Redesigning a minibinder for an Aeropyrum ZPR1-type zinc finger protein

Target sequence: MGYTLNEQLTDITICPRCSAPSAIYRYSISSERSNEGVYVRIVYSMKCDICGYSESMRGSMPLSVAYKLRHLFIPRVKIALEKTYLLAEKLEKRA

Starting binder: MTKAEQIETLMALKAINMRPLRGIERAARRRGMTDEDRREIERRKREVRAAYDDAIREVAAMPDD

The predicted pose of the binder on its target:
Amino acid sequence: MGYTLNEQLTDITICPRCSAPSAIYRYSISSERSNEGVYVRIVYSMKCDICGYSESMRGSMPLSVAYKLRHLFIPRVKIALEKTYLLAEKLEKRA
Amino acid sequence: MTKAEQIETLMALKAINMRPLRGIERAARRRGMTDEDRREIERRKREVRAAYDDAIREVAAMPDD
């Protein structure tokens, strides 16, 4: 029990190859608890409908680090990170 | 999960956030960059670089597993 972050988001951005507003990206962002602490897992992909450029990545970082970067994520993810971080702090203080 | 994997994640995200800014900058230079364009593009670049570089330093300073 405790905190969870689980967001899947789709939006449009500028393609880095052709500069058109045609790159569709998807973020999947979630939190996981481990013996070492709480981590945020990110899965990202993007594809341009015009020139076919694509990229993807996946990875993880500590929740505290993701929280510090929150202003670089879209508003919905920022809000979810803020809520998850506050809950995680609360649980750590009780332990 | 290792520090190296976490740093690799942050470096990849930094690149993903910087790429569109470089595209916007190229387009602005081609049409004649205004002072407003210059200030906003440089502000966003600084924001992305500072945030991710600080995050990488923080992870690098964490204890190894």

The target is a zinc finger ZPR1-type domain-containing protein from Aeropyrum, possibly a single domain of it. The 65-residue binder lays its first helix along the target strand carrying M57 to P62 and reaches the loop around P16. Its second helix meets V65, K68, L69 and L72 on a target helix. All structures and binding outcomes here are computed, not measured. Each variant is built on and compared with the incumbent, the best design so far.

The first variant makes two replacements, R to A at position 19 and M to A at position 62. Binder R19, in the first helix, touches target P16 and forms a salt bridge with target E55, while M62, in the tail, rests on target P62. Relative to the starting design, the pair seems to leave predicted complex formation unaffected and is not kept. A19 still touches P16, but the salt bridge and tail contact vanish. They may be dispensable, or offset by new contacts with target I14, S19 and I42.

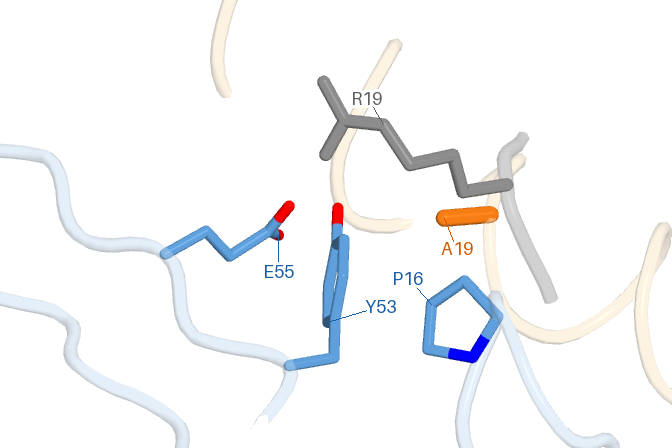
R to A at position 19 near target P16, Y53 and E55, with the old side chain gray, the new one orange and target residues blue. Dashes in these pictures mark polar contacts in a single prediction; only those that persist from model to model count as bonds in the text.

Next is R to Q at position 26, where the first helix hydrogen bonds to the backbone of target P16. The modelled association seems to hold, and the incumbent stays. The shorter glutamine finds no lasting contact, which suggests that this bond contributes little.

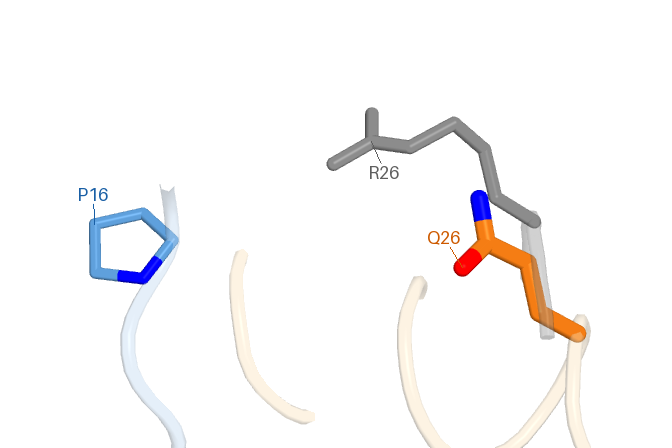
R to Q at position 26, beside target P16.

Another variant combines N to K at position 17 with V to P at position 59. Binder N17 grazes target L72, and V59 grazes target P62 and V65. The variant shows far poorer predicted binding and is dropped. No reliable bound arrangement emerges, so there are no new contacts to read. Proline may disrupt the second helix, or lysine may bring charge too near a hydrophobic patch, but the effects cannot be separated.

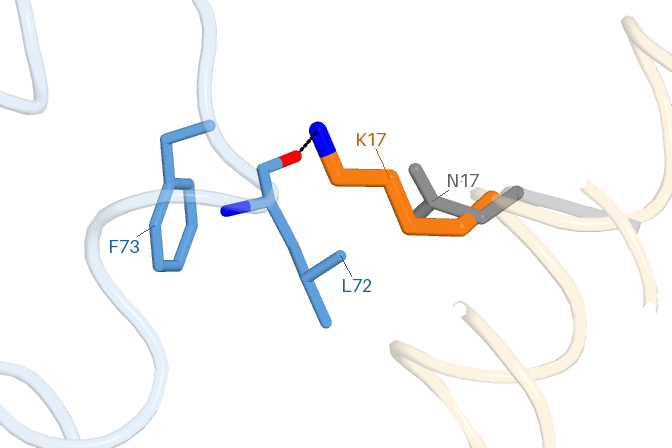
N to K at position 17, with target L72 and F73.

E to D at position 58 shortens a second-helix residue that lies against target V65 and K68 and pairs with the lysine's charge. The change seems to do nothing to predicted binding and is not kept. Aspartate loses the packing but retains the salt bridge, so the extra reach appears unnecessary.

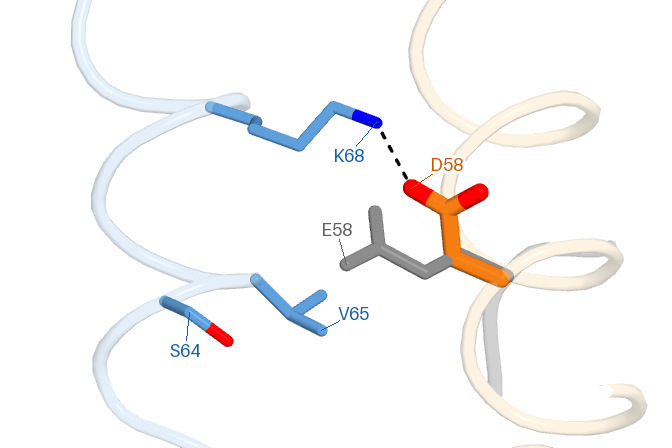
E to D at position 58, with target S64, V65 and K68.

A turn away, A to E at position 55 replaces a small side chain nestled against target L69. This variant is expected to bind less tightly than the incumbent, so alanine stays. The glutamate touches target V65 and forms a salt bridge with K68, but the L69 contact goes, and binder L10, E58 and M62 each lose packing. The larger residue probably unsettles a close fit.

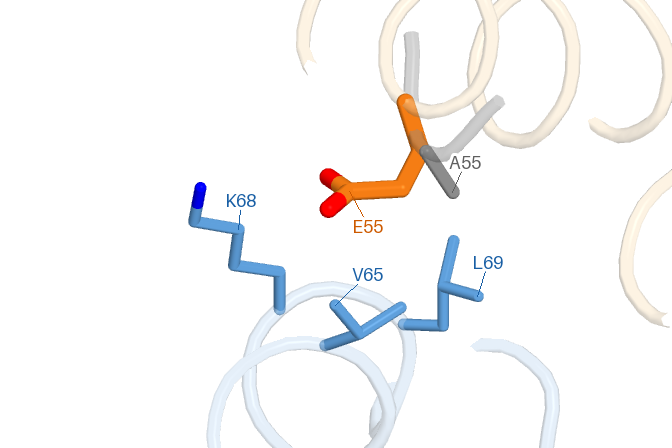
A to E at position 55, with target V65, K68 and L69.

T to H at position 9 alters a first-helix residue that sits on target G59 and S60 and hydrogen bonds to the S60 backbone. The replacement compromises predicted affinity and is dropped. Histidine keeps those contacts and adds target I42 and M57, but binder Q6 leaves target P62. The ring may be too bulky to let the helix lie snugly along the strand.

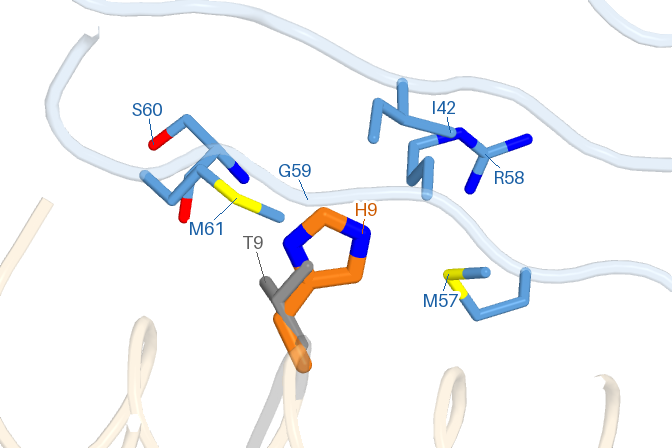
T to H at position 9, with target I42 and M57 through M61.

Y to A at position 52 removes a second-helix ring that covers target L69 and L72. Relative to the incumbent, this seems to disfavor modelled complex formation, and tyrosine stays. Alanine only brushes L69, and other contacts rearrange, with binder L13 moving from target M57 to F73. Lost hydrophobic cover over the leucines is the likely cost.

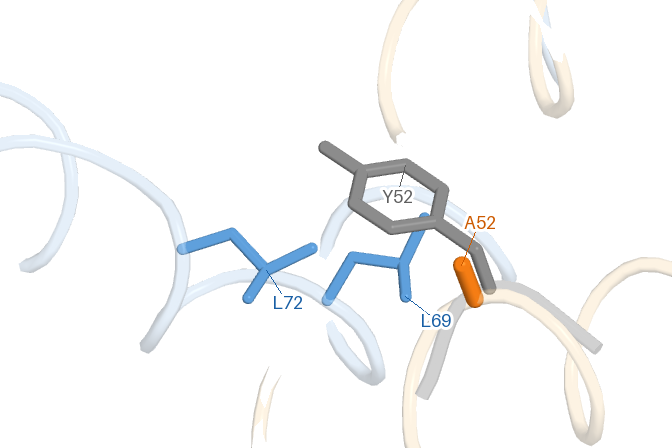
Y to A at position 52, facing target L69 and L72.

A to S at position 12 comes together with M to R at position 62. Binder A12 lightly touches target M57, and M62 rests on target P62. The computed association seems to hold, and neither is carried forward. Serine settles against M57 and binder L13 reaches target I42, while arginine only skims P62, so small gains and losses may cancel.

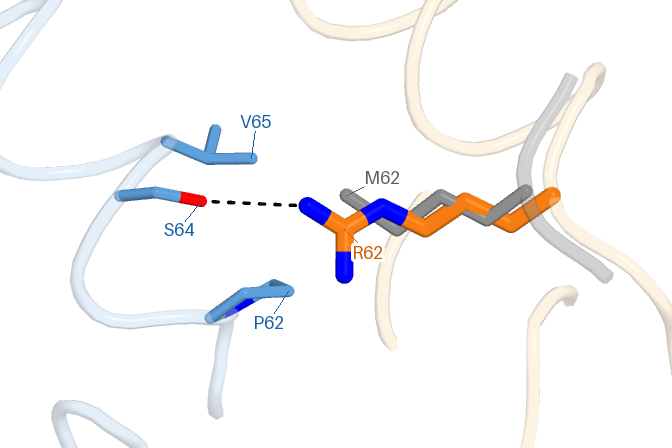
M to R at position 62, with target P62, S64 and V65.

R to S at position 19 revisits the arginine that touches target P16 and pairs with target E55. The variant shows better predicted binding and becomes the incumbent. Serine keeps the P16 contact and hydrogen bonds to E55. The binder backbone gains hydrogen bonds from M1 to target E36 and from G23 to target S19, and binder L13 meets target I42, although M62 slips off target P62. A small polar residue may let the helix seat better while still engaging E55.

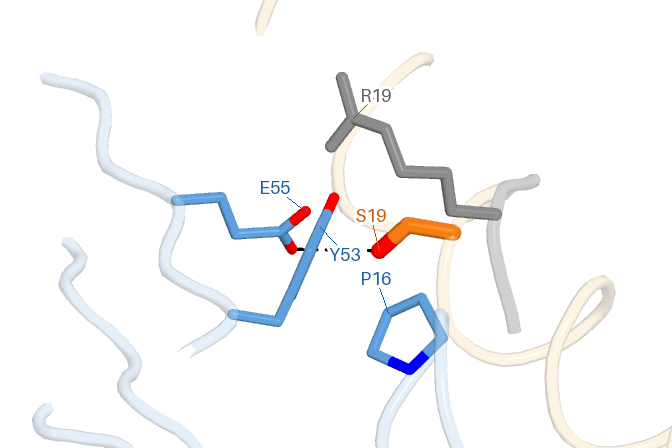
R to S at position 19, with target P16, Y53 and E55.

On that background, K to M at position 14 is paired with S to R at position 19. Binder K14 has no persistent target contact, while the serine engages target P16 and E55. The change seems to hurt predicted binding and is dropped. Methionine finds no partner. Arginine restores the salt bridge and hydrogen bonds to target Y44, but the binder loses hydrogen bonds to target E36 and R17. Undoing the serine's benefit is a plausible cause, though position 14 could also contribute.

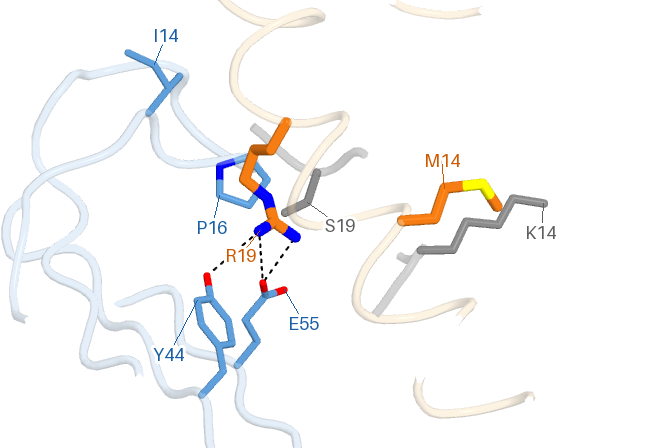
S to R at position 19 and K to M at position 14, with target I14, P16, Y44 and E55.

A to Y at position 55 puts a ring where alanine meets target L69. This variant is expected to bind less tightly than the incumbent and is set aside. Tyrosine merely grazes target K68, and binder L10 comes away from target M61 and V65. Together with the glutamate result, this suggests there is little room here, whatever the chemistry.

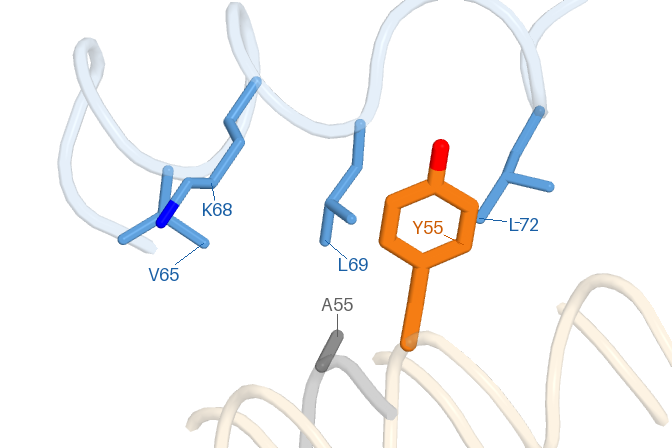
A to Y at position 55, with target V65, K68, L69 and L72.

M to H at position 62 changes a tail residue that now only brushes target V65. The replacement spares predicted affinity and is not kept. Histidine makes no stable contact, consistent with a position that matters little.

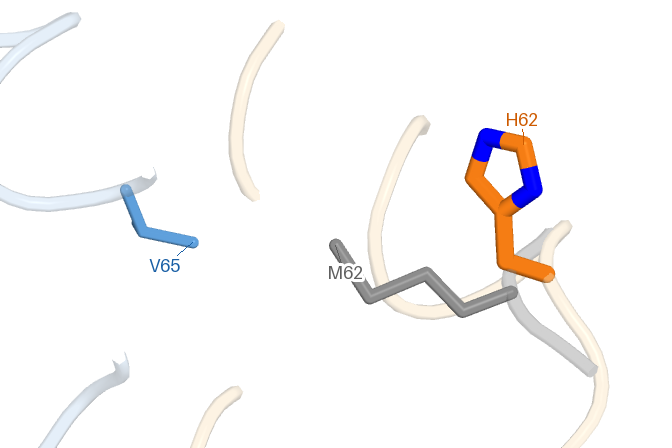
M to H at position 62, near target V65.

R to V at position 30 replaces a first-helix arginine that hydrogen bonds to the backbone of target C18. Predicted complex formation seems unaffected, and the incumbent stays. Valine loses that bond, and binder M1 loses its bond to target E36. Both lie at the edges of the interface, where water may readily take their place.

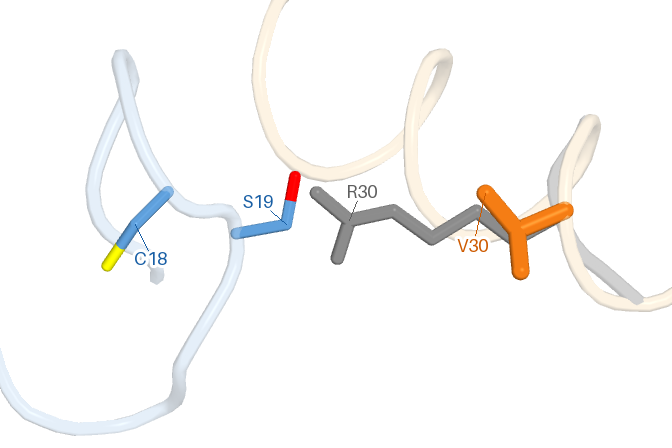
R to V at position 30, with target C18 and S19.

M to S at position 1 changes the binder's N-terminal residue, which leans on target Y39 and S60 and bonds through its backbone to target E36. The modelled association seems to improve, making this the incumbent. Serine trades those contacts for a hydrogen bond to S60, while binder V59 and M62 close onto target V65 and P62. A compact polar terminus may let this end of the binder sit closer.

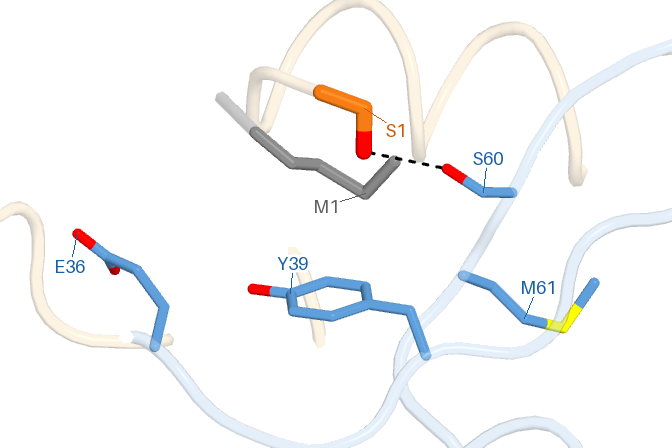
M to S at position 1, with target E36, Y39, S60 and M61.

S to R at position 19 is then combined with P to H at position 20. The serine engages target P16 and E55, and the proline just reaches target T13 and I14. The variant shows better predicted binding, and both replacements are carried forward. Arginine forms a salt bridge with E55 and a hydrogen bond to target Y53, histidine lies against T13, and binder R26 gains a hydrogen bond to target S19. Removing a mid-helix proline may give arginine a better geometry than before, but neither replacement is tested alone on this background.

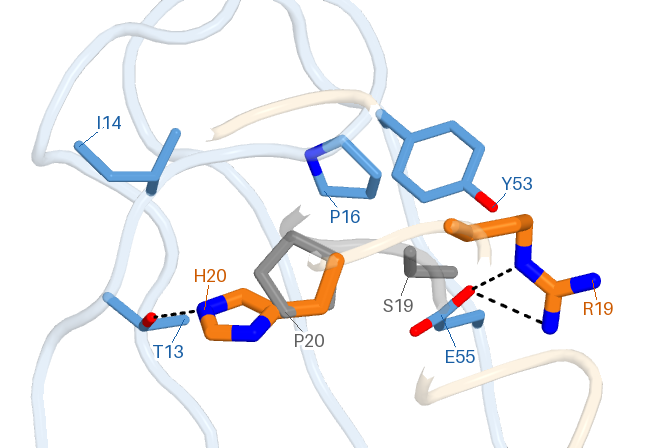
S to R at position 19 and P to H at position 20, with target T13, I14, P16, Y53 and E55.

E to R at position 47 reverses the charge of a second-helix residue lying against target L72. The change seems to do nothing to predicted binding and is not kept. Arginine touches the same leucine, so the contact probably relies on the aliphatic stem both residues share.

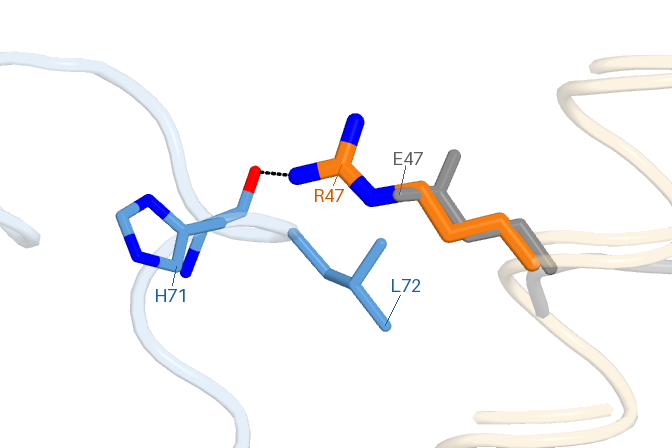
E to R at position 47, with target H71 and L72.

The best design overall is: STKAEQIETLMALKAINMRHLRGIERAARRRGMTDEDRREIERRKREVRAAYDDAIREVAAMPDD

It is predicted to bind far better than the start, with a confidently modelled interface. Because position 19 returns to arginine, the net replacements are just M to S at position 1 and P to H at position 20.

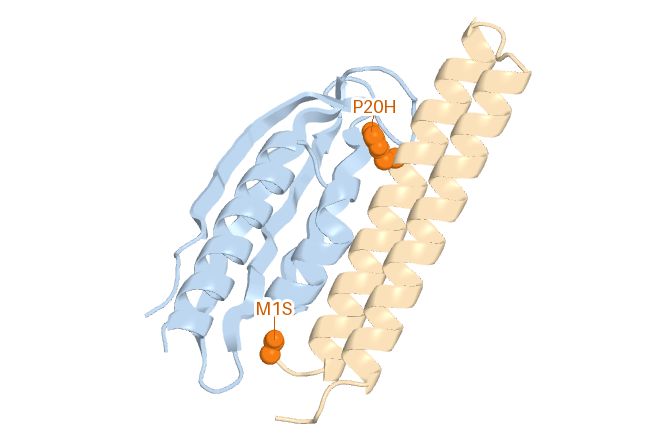
The final complex, with the target pale blue, the binder pale orange and the side chains that differ from the start as orange spheres.

For this target, the predictions favor a close hydrophobic fit, with binder Y52 over target L69 and L72 and a small A55 beside it. Binder L10, L13 and I16 cover the patch formed by target Y44, M57, M61 and V65, though none is varied here. Compact T9 suits the strand at target G59 and S60, and serine suits position 1. Facing target E55, position 19 favors serine while P20 is present, but R19 with H20 does better still. Positions 26, 30, 47 and 62 tolerate the replacements tried, and position 58 accepts either acidic residue opposite target K68. The predictions argue against bulk at positions 9 and 55, removing the ring at 52, and combining lysine at 17 with proline at 59.